# Designing a minibinder against a PRC-barrel domain protein

The target was a PRC-barrel domain protein from Phyllobacteriaceae.

Target sequence: MLKLKHSAFLAAALASSTAFAQGAWTKLEDNVQVPAIGATVDQVEDLDVHNASGTKIGEVDDVLGTDASTPSALVVEFEQGGAYPKEEIVVPLDQFTWENNRLTLNVDAEGVSAMEIWND

Starting binder: ETFVEKQREKVEKYLDNFNFSSDPEVFEAQLKALKKKFKKKFEKKLGELLDKLAKEFGLTPEQKKALKSAENKELRKMRRDLFYKYKIRFYQ

Backbone model:
Amino acid sequence: MLKLKHSAFLAAALASSTAFAQGAWTKLEDNVQVPAIGATVDQVEDLDVHNASGTKIGEVDDVLGTDASTPSALVVEFEQGGAYPKEEIVVPLDQFTWENNRLTLNVDAEGVSAMEIWND
Amino acid sequence: ETFVEKQREKVEKYLDNFNFSSDPEVFEAQLKALKKKFKKKFEKKLGELLDKLAKEFGLTPEQKKALKSAENKELRKMRRDLFYKYKIRFYQ
């Protein structure tokens, strides 16, 4: 049983009534196909992300689309302590190469730092 | 006690009793699978809670969405911090 106070909960709801800038993305359902990878969303969410040298730099956390069936971006959680951001980042799907069952990010840490932070 | 604090306590208790492999490759696979399992579980539990609160308090769709986003942000932070603790413990 959640024990949040009513006033604190309602205040959070009211404070959040302003429009969110996060607005365009839809989190895709597990069974949706991601044609660029040839796998379902559920399977893509299991993938590690590598740099061009083949070093693991992170993991896929979610798959986002512009609608319920159009995969467009991946939410990536990067390894802590590296050059990449601590936040989860929305990375457009076209910034990846899928080859030999490996997901490679084609953009370096500087390029990632300019990308949208995922707050949802 | 907040929703997120309650979930953290439950997950931490589960992980403390989980039989992690001593093989690093298997350990990492176990940890990843558990992270995904609890991510999906949190999403379900939060959805159920927010549906109940929206009905009880008459929340607009915009208010419900905003509250969902705020709670999910805290859940992601908690999940990241908690699972990192067990990863560090394994390699220490």
């Amino acid at each position: 049983m959640l024990k949040l106070k009513h006033s604190a909960f309602l205040a959070a709801a009211l404070a959040s009534s302003t429009a969110f800038a996060q607005g365009a993305w839809t989190k895709l359902e597990d069974n949706v196909q991601v044609p660029a990878i040839g796998a379902t969303v559920d399977q893509v969410e299991d993938l590690d992300v590598h740099n061009a040298s083949g070093t693991k730099i992170g993991e896929v956390d979610d798959v986002l689309g512009t609608d319920a069936s159009t995969p467009s971006a991946l939410v990536v959680e990067f390894e802590q302590g590296g050059a990449y951001p601590k936040e989860e980042i929305v990375v457009p799907l076209d910034q990846f190469t899928w080859e030999n069952n490996r997901l490679t990010l084609n953009v370096d840490a500087e390029g990632v730092s300019a990308m949208e932070i995922w707050n949802d | 006690e907040t929703f997120v604090e309650k979930q953290r306590e439950k997950v931490e208790k589960y992980l403390d009793n989980f039989n992690f492999s001593s093989d690093p490759e298997v350990f990492e696979a176990q940890l990843k699978a558990l992270k995904k399992k609890f991510k999906k579980k949190f999403e379900k539990k939060l959805g159920e809670l927010l549906d109940k609160l929206a009905k009880e308090f008459g929340l607009t769709p915009e208010q419900k969405k905003a509250l969902k986003s705020a709670e999910n942000k805290e859940l992601r932070k908690m999940r990241r911090d908690l699972f990192y603790k067990y990863k560090i413990r394994f390699y220490q």

All structures and effects on binding here are a prediction model's estimates, presumably sensible but never measured.

## Helix 3 and the ends of the target chain

The first design put S69H+E71I into the starting binder, our initial template. S69 grazed target F20, N119 and D120, while E71 grazed target F9. Predicted affinity was lower. H69 lay against target F20 and hydrogen-bonded to D120, but the binder shifted, and target E88 traded its salt bridge with binder R80 for one with R76. That rearrangement may have outweighed the histidine's contacts.

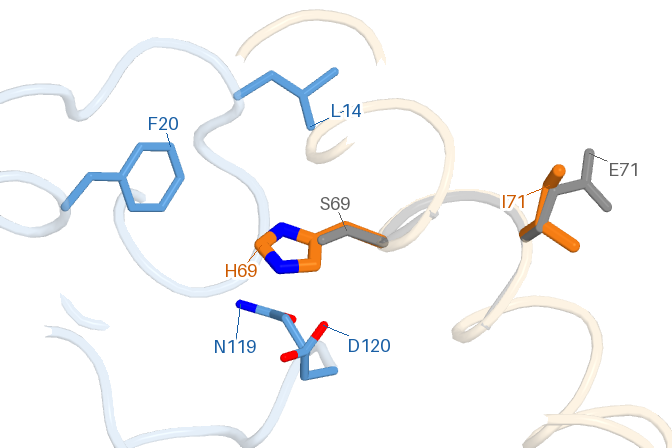
S69H+E71I near target L14, F20, N119 and D120, with old side chains gray, new ones orange and target residues blue. In every panel, a dashed line is a polar contact in that particular model; the description keeps to bonds found in a majority of the models.

Q7Y+I88K changed positions in helices 1 and 3 that had no lasting contact with the target. Predicted binding was essentially unchanged, and the template stayed. Neither new side chain found a partner, which probably explains the indifference, although binder L67 picked up target A13.

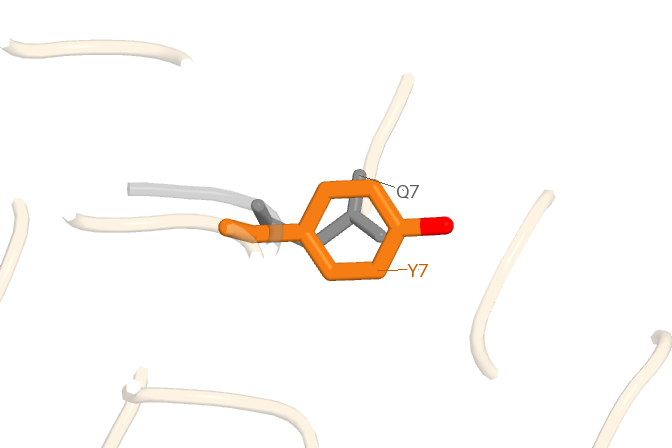
Q7Y, with no target residue near enough to draw.

## Helix 2 and the near end of helix 3

In K36H+A66H, the outgoing lysine had formed salt bridges with target D42 and D46 and a hydrogen bond to the D42 backbone; A66 had rested on target F20. This was a poorer predicted binder. In a shifted pose, H36 made only a hydrogen bond to D42, and H66 hardly reached F20. Histidine, shorter and mostly neutral, was presumably a weak substitute for lysine between carboxylates, though A66H may have contributed.

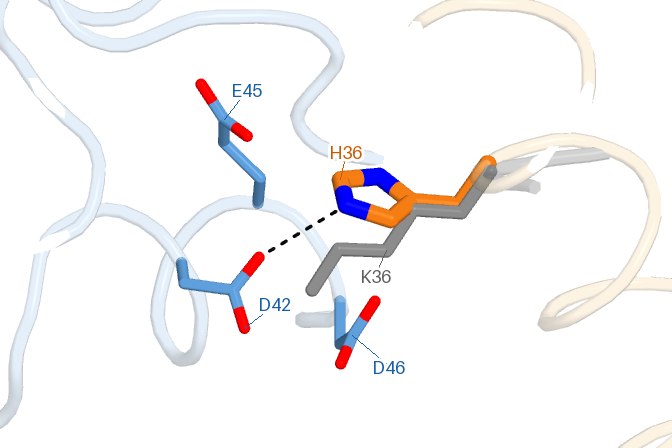
K36H beside target D42, E45 and D46.

E12D+Q63E replaced residues with no steady partner on the target. Predicted affinity was higher, and this design became the template. D12 stayed uninvolved, while E63 packed against target A12. Elsewhere, binder K39 gained a hydrogen bond to the backbone of target D61, and binder R80 met target K86. The benefit may have come from these scattered adjustments, since glutamate has no special liking for alanine.

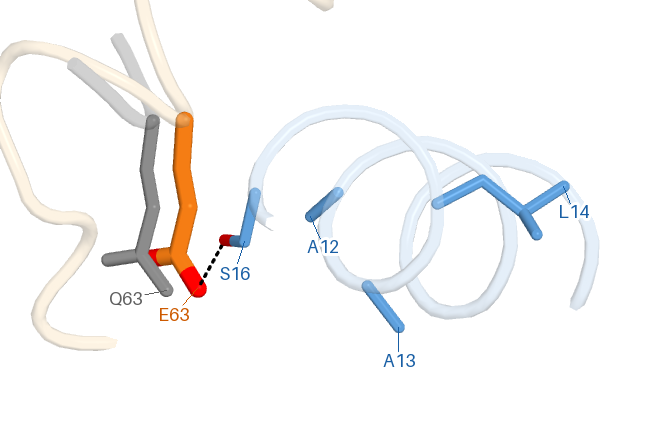
Q63E with target A12, A13, L14 and S16.

## The middle of helix 3

Next came K73R+R76F. K73 had only brushed target N119. R76 had bridged to target D61 and D62 and touched E88, W118 and the D120 backbone, but sat near the like charge of target K27. The pair was predicted to stabilize the complex and was carried forward. The binder moved, with R73 forming a salt bridge to target E87 and a hydrogen bond to N119, and F76 lying across target E77, E87 and E88. Plausibly the ring covered the glutamates' methylene groups while arginine supplied a countercharge, offsetting the lost salt bridges.

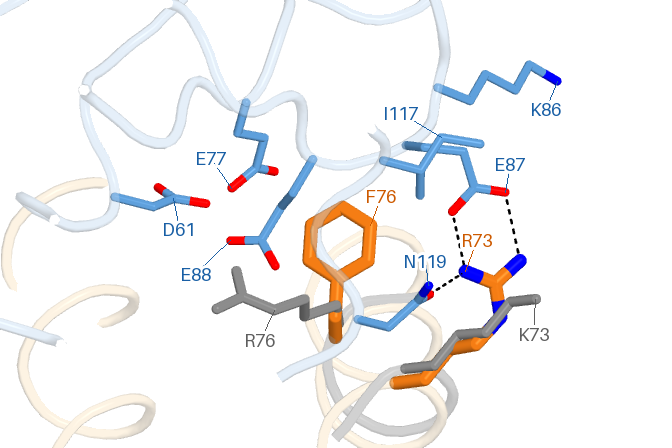
K73R+R76F among target D61, E77, K86, E87, E88, I117 and N119.

On this template, E71T+I88K altered a glutamate that skimmed target L4 and an isoleucine with no stable contact. Predicted binding was far weaker. Neither replacement engaged the target; binder K36 lost its hydrogen bond to the target D42 backbone, and binder L53 left target L2. Because I88K had been tolerated earlier, suspicion fell on E71T, but the contacts did not explain so large a drop.

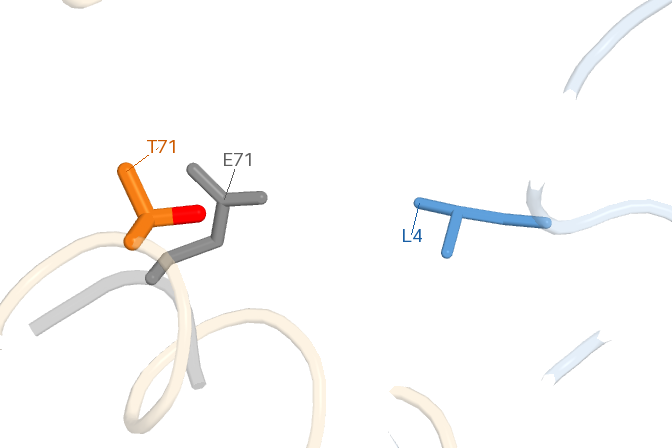
E71T next to target L4.

## Charged side chains along helices 2 and 3

E1L+K39M changed the uninvolved first residue and a lysine that lay on target D61 and paired with D62, close to target K27. The design was inferior by the score. L1 found no partner, and M39 kept only the D61 packing. Although the shifted pose let binder R79 bridge to target D61 and E77, removing a positive charge from this acidic patch was the likely cost.

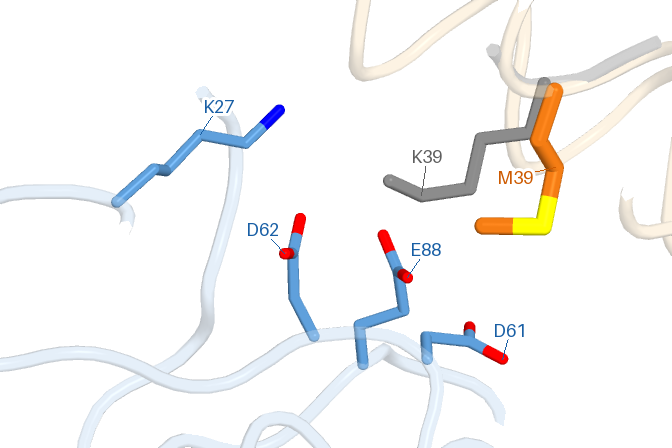
K39M with target K27, D61, D62 and E88.

Before K68R+A70K, K68 had no persistent contact and A70 just reached target F9. Predicted affinity stayed about level, and the mutations were not kept. R68 brushed target D120 and K70 brushed target M1, apparently too lightly to matter.

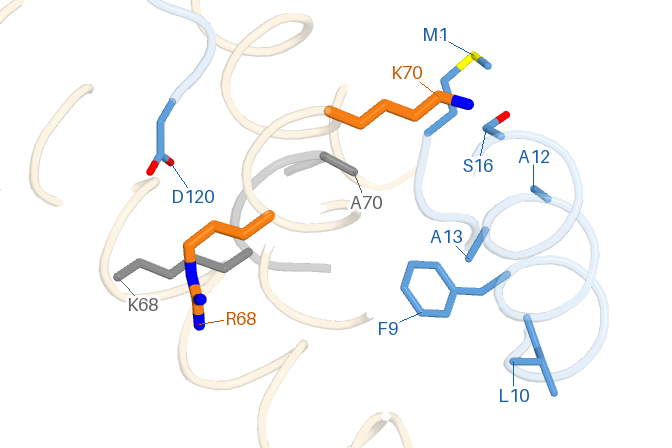
K68R+A70K near target M1, F9, L10, A12, A13, S16 and D120.

K32A+R73N replaced a lysine that paired with target D48, hydrogen-bonded to the D46 backbone and touched E59, along with the arginine that held target E87 and N119. It was a far poorer predicted binder, and could not be placed reliably on the target. Losing salt bridges on both helices at once was a plausible cause, with neither mutation's share known.

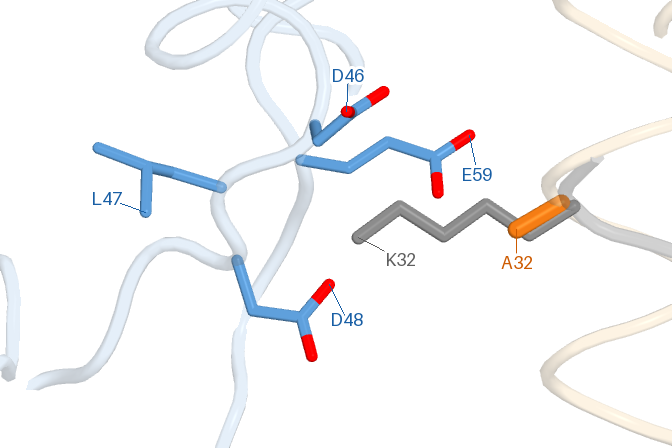
K32A, overlaid on the template's pose, with target D46, L47, D48 and E59.

In K35N+R79Y, the original lysine had bridged to target E59 and E77, whereas R79 had merely grazed target E88. Predicted affinity was much lower, with no trustworthy pose to inspect. Asparagine lacks lysine's reach and charge, and R79 may also have helped through longer-range attraction to this acidic face.

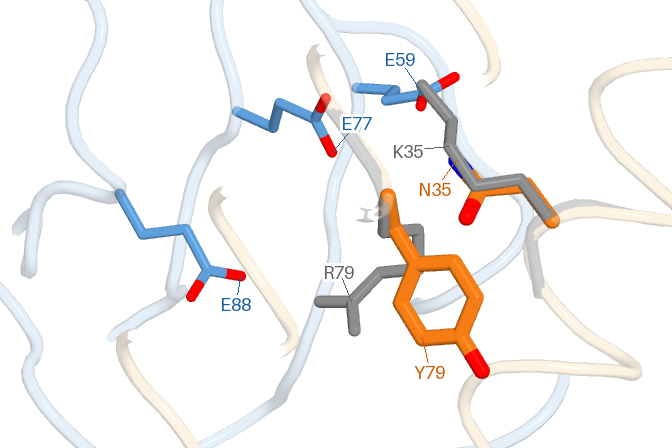
K35N+R79Y, overlaid on the template's pose, with target E59, E77 and E88.

## Helix 3 along the target's E79–E88 loop

E74Y+Y84M exchanged a glutamate without a steady partner and a tyrosine resting on target Q80. Predicted binding was weaker. Y74 stayed unengaged and M84 still met Q80, but binder L53 and L67 lost target L2 and L10, respectively. A flat ring may suit the glutamine better, although the local contacts gave no clear explanation.

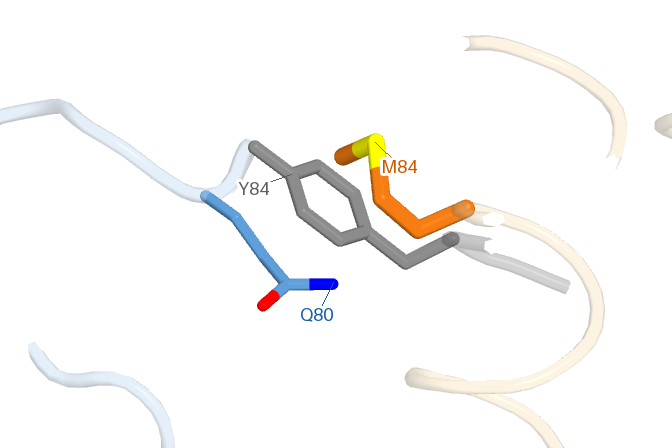
Y84M beside target Q80.

R80A+Y84W changed the same tyrosine together with R80, which had touched target Q80 and hydrogen-bonded to it and to the K86 backbone. These mutations were predicted to destabilize the complex severely, and the binder's placement became uncertain. Alanine could hardly replace arginine's side-chain bonding, and tryptophan may have crowded the loop.

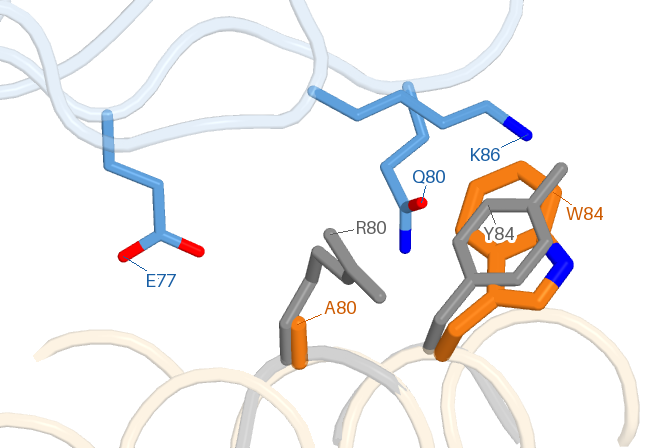
R80A+Y84W, overlaid on the template's pose, with target E77, Q80 and K86.

T2S+F76R shortened a threonine that touched target K5 and restored arginine where the ring had covered target E77, E87 and E88. It was inferior to the template by the score. S2 let go of the target, while in a shifted pose R76 met target E88, W118, N119 and D120. Binder R73 lost its hydrogen bond to N119. This fitted a preference for a nonpolar residue at 76, but T2S could also have been responsible.

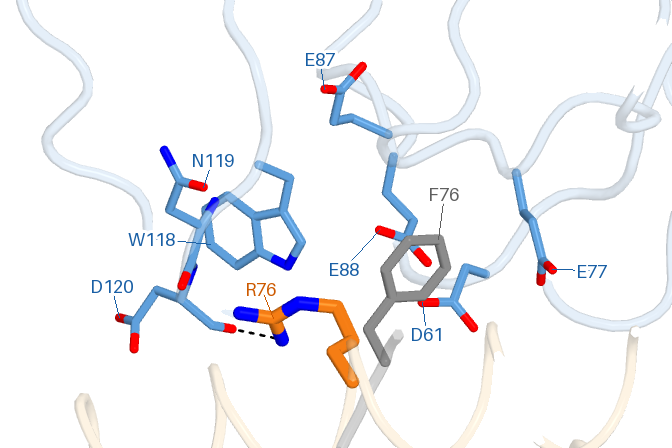
F76R among target D61, E77, E87, E88, W118, N119 and D120.

T2S+F76Y repeated the mutation beside target K5 and added a hydroxyl to the ring on those glutamates. Predicted affinity was lower. Y76 preserved the packing and hydrogen-bonded to the target K86 backbone, yet S2 again lacked a partner, and binder L53 and L67 lost target L2 and L10. Burying the hydroxyl may have been costly, or the shared T2S may explain both results.

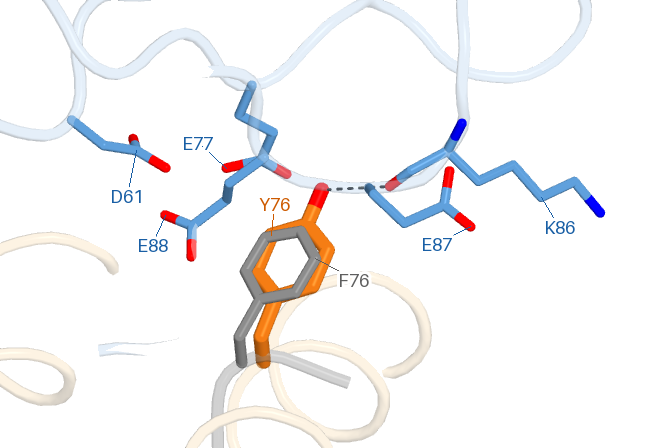
F76Y with target D61, E77, K86, E87 and E88.

## Helix 2 around target K27 and D61

With K40N+E43D, the outgoing K40 had paired with target D30 and E45, and E43 with target K27, though near the like charge of D62. The design was a much poorer predicted binder. N40 made no lasting contact, D43 scarcely reached K27, and as the pose moved, binder K36 and K39 also lost contacts. The shorter side chains probably could not span the gap, and asparagine offered no charge.

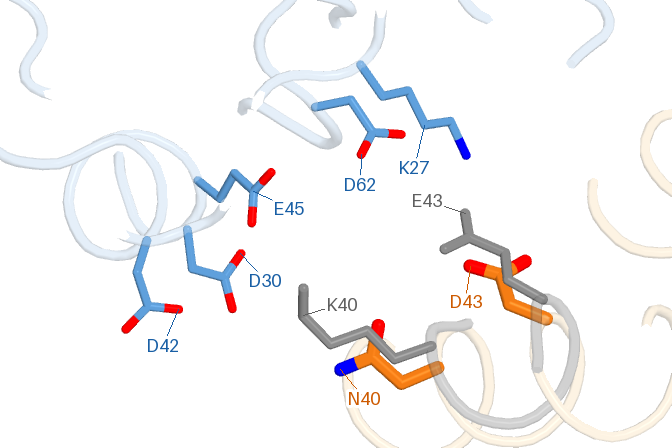
K40N+E43D near target K27, D30, D42, E45 and D62.

K39R+D81R replaced the lysine on target D61 and D62 and an aspartate that skimmed target Q80. Predicted binding was stronger, making this the new template. R39 lacked the D62 salt bridge but hydrogen-bonded to the D61 backbone and no longer crowded the charge of target K27. The pose adjusted, with binder R79 bridging to target D61 and E88, and binder S69 hydrogen-bonding to target D120. R81 had no steady partner, though its charge reversal may have helped near an acidic surface.

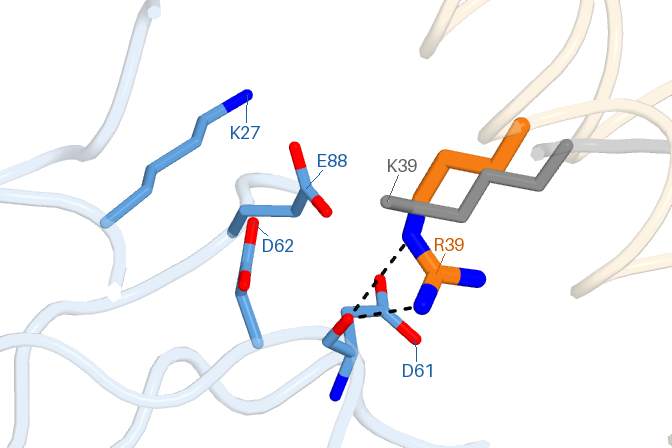
K39R with target K27, D61, D62 and E88.

## The nonpolar contacts

F57Y+F76L changed the phenylalanine on target L2 and the one across target E77, E87 and E88. The design was comparable by the score, so the template was retained. Y57 disengaged, while L76 still covered E87 and E88 in a shifted pose. Binder K35 and R73 lost salt bridges as R80 gained contacts. Position 76 therefore seemed not to require an aromatic ring.

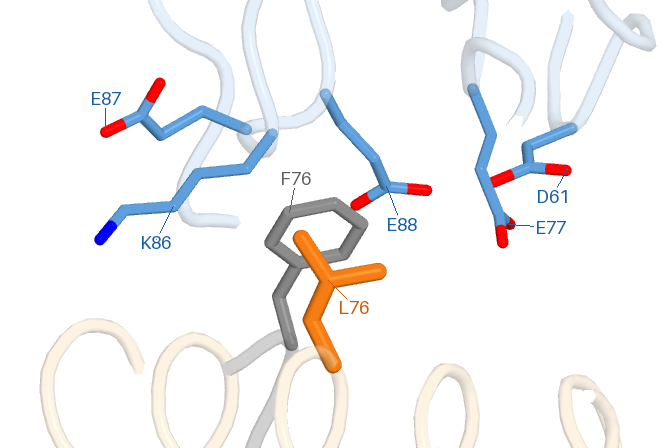
F76L among target D61, E77, K86, E87 and E88.

In L67V+E71F, the leucine had nestled against target F9, L10 and A13, and the glutamate against F9. The pair was predicted to destabilize the complex. V67 touched target L10 and L14, F71 stayed on F9, and binder F57 lost target L2. Valine, smaller and less comfortable in a helix, may have fitted less well, though every design that replaced E71 had also suffered.

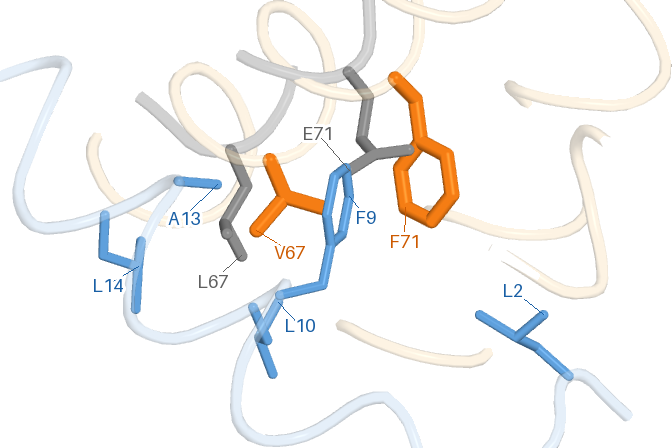
L67V+E71F with target L2, F9, L10, A13 and L14.

## The whole interface

The best design carried E12D+Q63E, K73R+R76F and K39R+D81R. It was a far better predicted binder than the start, with a confidently modelled interface.

Final binder: ETFVEKQREKVDKYLDNFNFSSDPEVFEAQLKALKKKFRKKFEKKLGELLDKLAKEFGLTPEEKKALKSAENRELFKMRRRLFYKYKIRFYQ

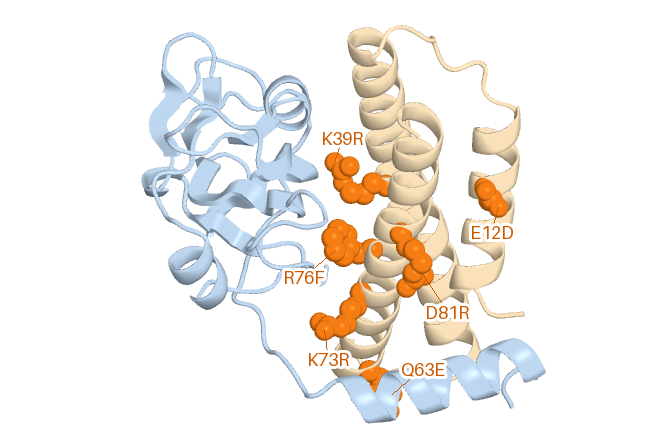
The final complex, with the target pale blue, the binder pale orange and side chains that differ from the start as orange spheres.

The predictions favored long, positive side chains along binder helix 2, facing the target's acids: K32 on D48, K35 on E59 and E77, K36 on D42 and D46, R39 on D61, and K40 on D30 and E45. Binder E43 complemented target K27. Helix 3 continued the pattern, with R73, R79 and K87 pairing with target carboxylates and R80 holding the backbone near the target's Q80.

Among these charges, the predictions favored a nonpolar phenylalanine or leucine at binder position 76, tyrosine at 84 against target Q80, and leucine at 67 against target F9, L10 and A13. They argued against shortening or neutralizing the charged interface residues, and for caution in replacing binder T2 or E71, whose contacts looked modest. Since mutations always came in pairs, these single-position preferences remain inferences.